# Fitting a nanobody to a DUF3887 protein

A surface that mixes exposed hydrophobic side chains with charged ones poses a chemical problem: a binder must cover the former without stranding the latter away from water. The DUF3887 domain-containing protein of *Synechococcus elongatus* presented such a surface, spread over strands, loops and a helix. All structures and binding changes described here were computed, and none was measured experimentally.

Target sequence: MQTNTGQFRLRLLFNQQEQVVGYDLPDFVEPPEAVARNFVQALPKNQSLKARALLSPLLKTELFPQQVEQRWTTLQQRTGPFQQIVNVRNAGTEAGITLLLVEVRFRNADDSLFISLDGDNRITNVDFPENPRPN

Starting nanobody: QVQLVESGGGLVQAGGSLRLSCTASGYTFSNNYNAWYRQAPGKERELVAAIIDRGLTFYADSVKGRFTISRDNTKNTVSLQMDSLKPEDTAVYYCNAILRKPRLGTSSHFWGQGTQVTVSS

Predicted starting complex, target first:
């Protein structure tokens, strides 16, 4: 099992005199579990820009930053405040969609957020439960 | 009132097959997520299979190639065909339904009461 789940690739850029004039930034691919975890961790920290940066372009056009905060706040009205992420499960990839289940503990509830990722590991769907499971 | 009713559990010998069924009342399944979970004694509940919008299916590694989730939206039924059963598949199996409300950005989660599957060696 890799403890560092990313991949790294470096490419050098040359001019016509074969001198190094630059390089591409590392091609680091965040693993799906990290994307889902980072998204959920950003919500209680009020890091709306960080959370939004993980969304696919299509979802960004459908979900404004204040809507993410409103849905998170509304959830916590029923669950109490966020306490921790208990587990992140990767259910696998089918037809370019990766399904993640982020198990979250709140003061008064434990439940899972279903998060779908596209082929670039960007979030295409997040479901906030209306009737979270009380602990 | 939304209710999920599982059926099809029971005792089977290793190598055998069972088909679990989960029928919903009080709403329709279309364009929603459905899943099967299982919990063996002394273990945490784990995802077994999921079917999401447009019929995409996902499976736990331990069941891939042996289990098949399917959904019949006209009958409000989600099924789990379980083939090549092993003693390690022994657990209570729970049906889970997630009714998505995309305009609200929320979902309602429902669970069945569970059905026992026992696989003898």
């Amino acid at each position: 099992m890799q403890t560092n789940t990313g991949q790294f690739r470096l490419r050098l850029l040359f001019n016509q005199q074969e001198q190094v004039v630059g390089y591409d930034l590392p091609d680091f691919v965040e693993p799906p579990e990290a994307v889902a975890r980072n998204f959920v961790q950003a919500l209680p920290k009020n890091q709306s820009l960080k959370a939004r940066a993980l969304l696919s372009p299509l979802l960004k056009t459908e979900l404004f930053p204040q809507q993410v905060e409103q849905r998170w706040t509304t959830l916590q009205q029923r669950t109490g405040p966020f306490q921790q992420i208990v587990n992140v499960r990767n259910a696998g990839t089918e037809a370019g969609i990766t399904l993640l289940l982020v198990e979250v503990r709140f003061r008064n509830a434990d439940d899972s957020l279903f998060i779908s990722l596209d082929g670039d590991n960007r979030i295409t769907n997040v479901d906030f439960p209306e009737n979270p499971r009380p602990n | 009132q939304v209710q999920l009713v599982e059926s099809g559990g029971g005792l089977v010998q290793a190598g055998g097959s069972l088909r679990l069924s989960c029928t919903a009342s009080g709403y329709t399944f279309s364009n929603n997520y459905n899943a099967w979970y299982r919990q063996a004694p002394g273990k945490e509940r784990e995802l077994v299979a999921a079917i999401i919008d447009r019929g995409l299916t996902f499976y736990a590694d331990s069941v891939k190639g042996r289990f098949t989730i399917s959904r019949d939206n006209t009958k409000n039924t989600v099924s789990l065909q379980m083939d090549s059963l092993k003693p390690e598949d022994t657990a209570v199996y729970y049906c889970n339904a997630i009714l998505r409300k995309p305009r609200l950005g929320t979902s309602s989660h429902f669970w069945g009461q569970g059905t026992q599957v026992t696989v003898s060696s």

Residues are numbered sequentially along each chain, without an antibody numbering scheme. Each trial placed one mutation in the template, the best nanobody up to that point.

## CDR2 and the middle of CDR3

The first trial, F58M in CDR2, gave weaker predicted binding. Phe58 had lain across target residues Ala91 to Glu94, Ile97 and Leu99. The variant could not be placed with confidence, but a flexible methionine probably covered this patch less well than a broad, nonpolar ring.

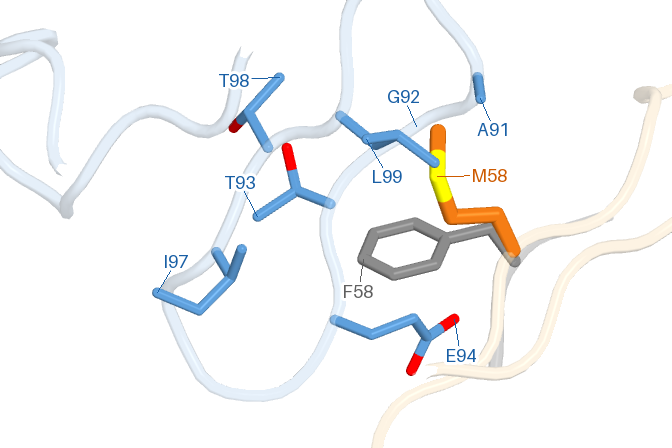
F58M overlaid on the template's pose, with the old side chain gray, the new one orange and target residues, including Ala91, Ile97 and Leu99, blue. These views use one predicted model apiece and draw its polar contacts as dashes; some don't hold up in repeat predictions, and the text doesn't count them.

G105D, in CDR3, came out behind in the prediction. The glycine had only grazed the target's Arg71 and Phe128, and aspartate yielded no reliable pose. Despite the nearby arginine, a carboxylate may have been costly to shield from water here.

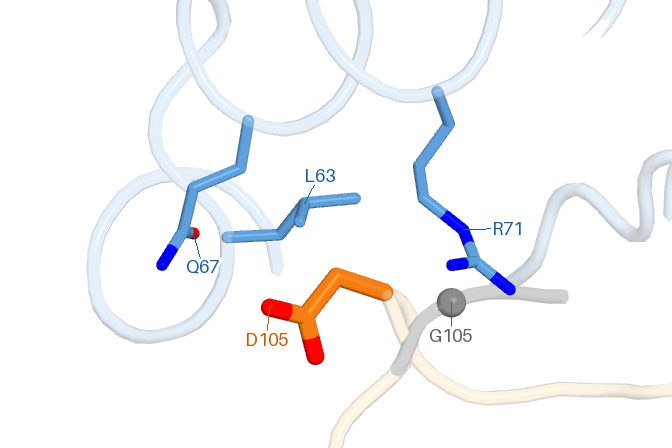
G105D beside target Leu63, Gln67 and Arg71.

L56E was expected to reduce affinity. This CDR2 leucine had rested on target Ala95 and Ile97. The variant's position was uncertain, though trading a nonpolar contact for a negative charge near target Glu94 was a plausible liability.

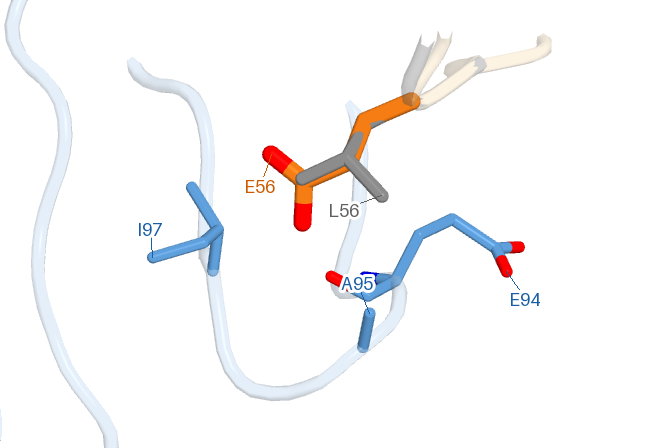
L56E overlaid on the template's pose near target Glu94, Ala95 and Ile97.

G105L came out ahead in the prediction and became the template. Where glycine had offered almost no contact, leucine packed against target Leu63, Gln67 and Val68, and its backbone hydrogen-bonded to that of Phe128. The binder's Arg103 also gained a backbone hydrogen bond with target Gln67. Filling a partly hydrophobic space beside the helix probably steadied the loop.

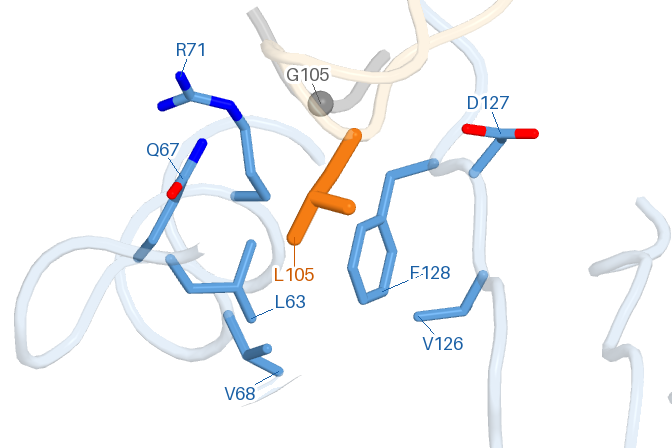
G105L among target Leu63, Gln67, Val68 and Phe128.

## CDR1 and the far end of CDR3

Predicted binding was much weaker with Y33T. The CDR1 tyrosine had packed on target Phe114, whereas the variant had no dependable pose. Threonine was probably too short to replace that contact between rings.

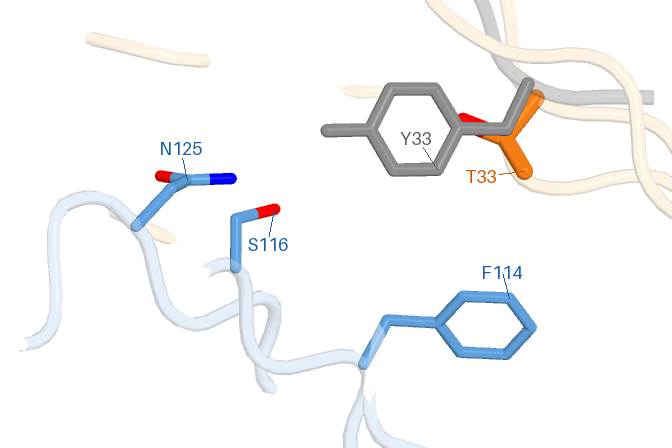
Y33T near target Phe114, Ser116 and Asn125.

S108D, too, was expected to be a far weaker binder. Ser108 in CDR3 had hydrogen-bonded to target Glu130. No confident structure emerged, but aspartate would have replaced a hydrogen-bond donor with a charge likely to repel the glutamate.

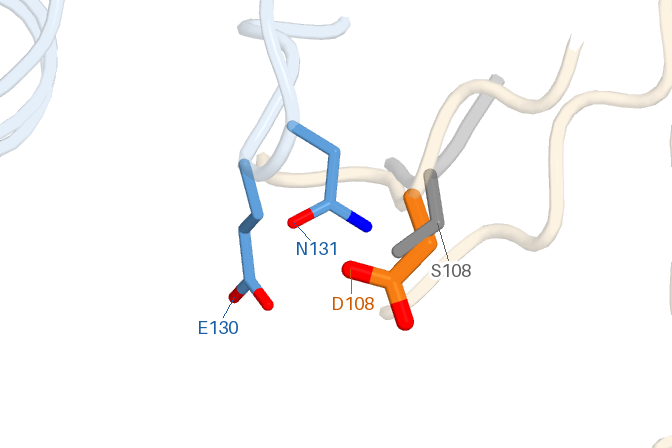
S108D beside target Glu130 and Asn131.

H109R was expected to enhance affinity and was carried forward. Arginine kept the histidine's backbone hydrogen bond with target Asn131 while adding salt bridges to Asp111 and Asp127, hydrogen bonds to the backbones of Ser112 and Asp127, and packing on Phe114 and Pro129. The binder's Ser107 also gained hydrogen bonds to Asp127. A long side chain with a positive tip apparently suited both the nonpolar surface and its acidic border.

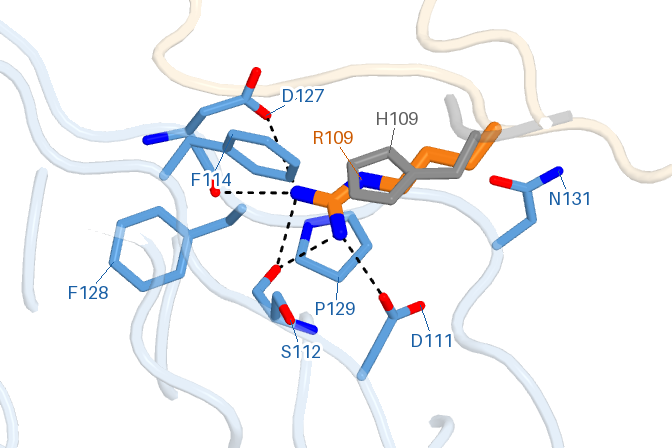
H109R among target Asp111, Ser112, Phe114, Asp127 and Pro129.

## The sheet face and the helix

With G105L/H109R as the template, F58H fell far behind in the prediction. Histidine exchanged the phenylalanine's packing on target Ala91 for a hydrogen bond to Arg89. The nanobody shifted, gaining some packing elsewhere but loosening CDR3 contacts with target Asp127 and Phe128. As with methionine, the result suggested a need for a large, nonpolar ring.

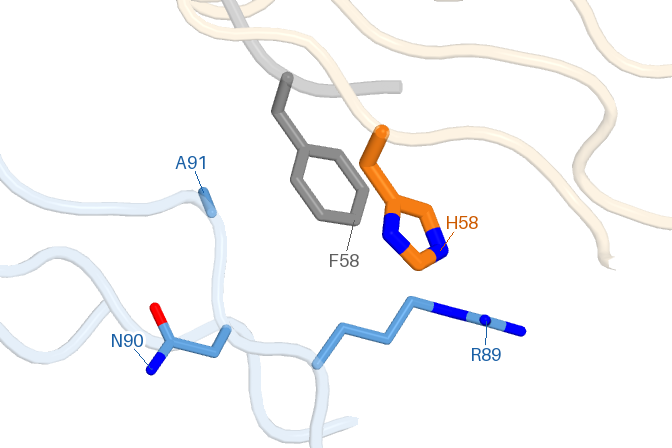
F58H beside target Arg89, Asn90 and Ala91.

The reversion L105G was expected to reduce affinity sharply. Glycine retained the backbone hydrogen bond with target Phe128, but packing on Leu63 disappeared, as did the bonds from the binder's Ser107 to Asp127. The leucine side chain therefore seemed to matter both as a contact and as a support for the loop.

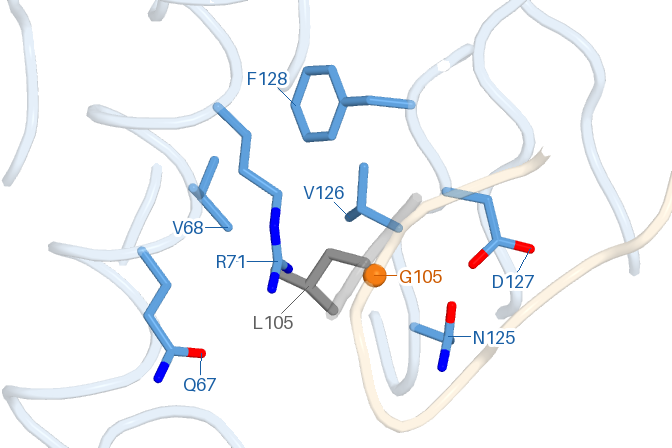
L105G near target Gln67, Val68, Asp127 and Phe128.

R54K left predicted binding essentially unchanged and was not adopted. This CDR2 arginine had only brushed target Ile97, and lysine made no persistent contact. A swap that preserved charge at the rim evidently disturbed little.

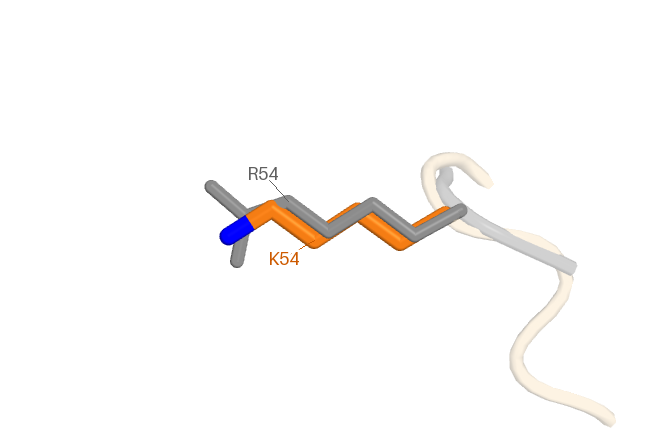
R54K with the template overlaid on the variant's pose and no target residue close enough to draw.

L105F came out about level in the prediction, so leucine stayed. Phenylalanine preserved the packing on target Leu63 and the backbone bond with Phe128, and also reached Leu59 and Glu62. The site appeared to accept either large hydrophobic residue without rewarding the extra contact.

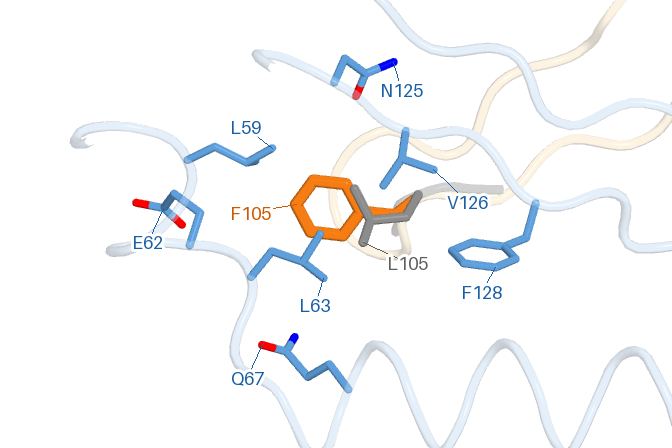
L105F among target Leu59, Glu62, Leu63 and Phe128.

I52M gave stronger predicted binding and joined the template. Isoleucine at this CDR2 position had scarcely reached target Leu99, whereas methionine packed on both Leu99 and Ala91. The binder's Tyr33 now also met Leu99, and its Leu56 met Gly92. The longer, unbranched side chain probably filled a gap over the sheet.

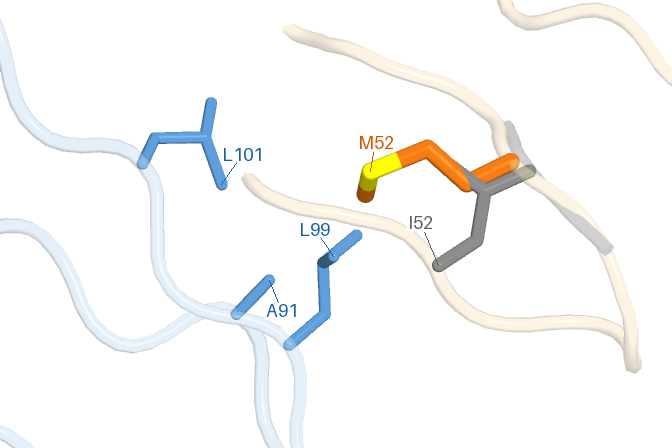
I52M over target Ala91, Leu99 and Leu101.

## The acidic borders

In the G105L/H109R/I52M template, T106H was expected to be a much weaker binder. Histidine kept the threonine's hydrogen bond and packing with target Glu130 and added contact with Arg71. Although the binder's Leu105 gained packing, its Tyr33 lost contact with target Leu99, Lys101 lost packing on Glu130, and Pro102 lost a backbone hydrogen bond with Asn125. The bulkier ring may have displaced CDR3, a cost that the local contacts alone did not reveal.

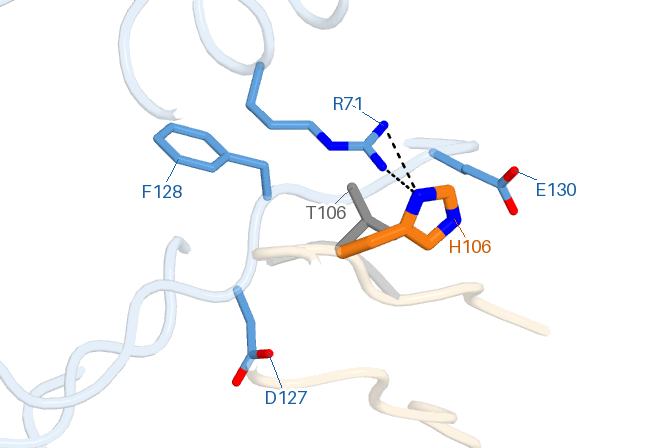
T106H near target Arg71, Asp127, Phe128 and Glu130.

R109Y fell well behind in the prediction. Arginine had bridged target Asp111 and Asp127 while lying on Phe114 and Pro129, and the tyrosine variant found no convincing pose. Like the original histidine, tyrosine lacked a firmly positive tip, which probably mattered more here than an aromatic surface.

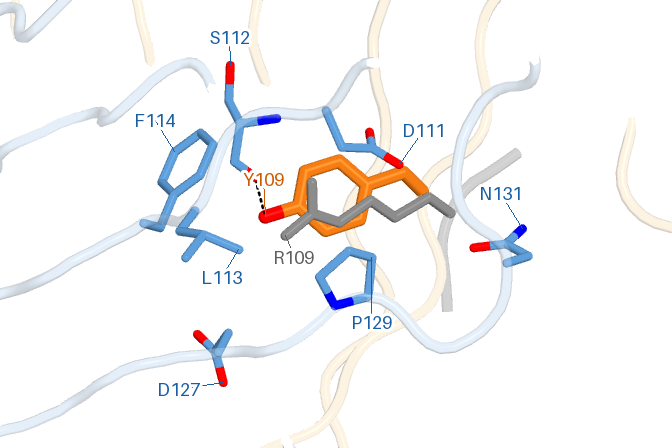
R109Y near target Asp111, Phe114, Asp127 and Pro129.

With L56Y, predicted binding was far weaker. Leucine had by then settled against target Gly92, Thr93 and Glu94, but tyrosine made only glancing contact with Glu94, and the bond between the binder's Pro102 and target Asn125 was lost. Taken with L56E, this suggested a preference for a moderately sized aliphatic residue.

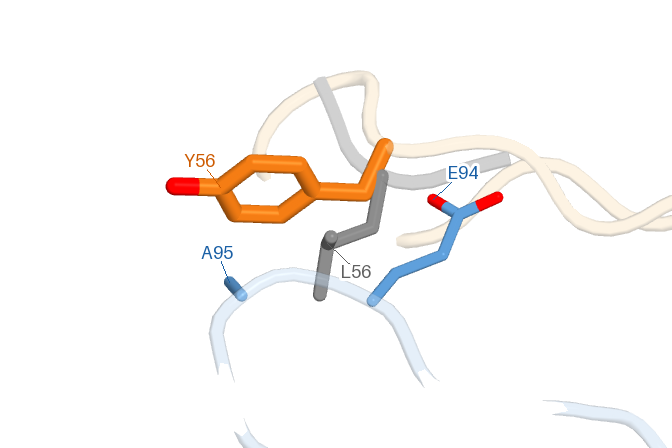
L56Y near target Glu94 and Ala95, with the template overlaid on the variant's pose.

## What the target favored

The best design was I52M/G105L/H109R. It had a confidently modelled interface and was expected to be a much stronger binder than the starting nanobody.

Final nanobody: QVQLVESGGGLVQAGGSLRLSCTASGYTFSNNYNAWYRQAPGKERELVAAIMDRGLTFYADSVKGRFTISRDNTKNTVSLQMDSLKPEDTAVYYCNAILRKPRLLTSSRFWGQGTQVTVSS

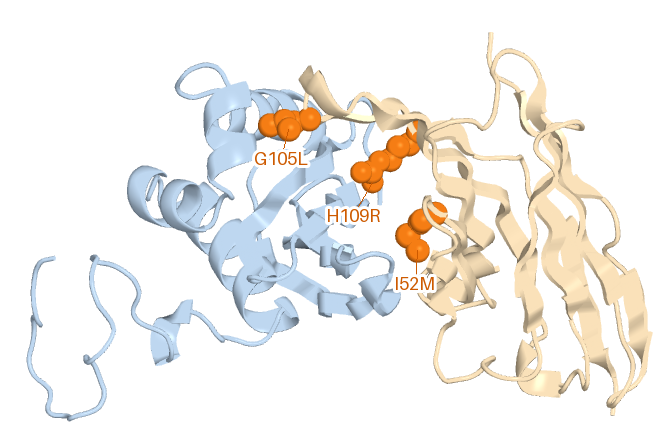
The final complex, with the target pale blue, the binder pale orange and the side chains changed by I52M/G105L/H109R as orange spheres.

The predictions favored nonpolar cover for the target's sheet, supplied by the binder's Tyr33 on Leu99 and Phe114, Met52 on Ala91 and Leu99, Leu56 along Gly92 to Glu94, and Phe58 on Arg89 and Ala91. In CDR3, they favored leucine or phenylalanine at position 105 against target Leu63, the small hydroxyl-bearing Thr106 and Ser108 toward Glu130, and arginine at 109 to pair with Asp111 and Asp127. Binder position 54 accepted arginine or lysine.

The changes to avoid, by the same predictions, were acidic residues at binder positions 56, 105 and 108, loss of side-chain bulk at 33 or 105, larger rings at 56 or 106, and replacement of Phe58 or Arg109 with the alternatives tried.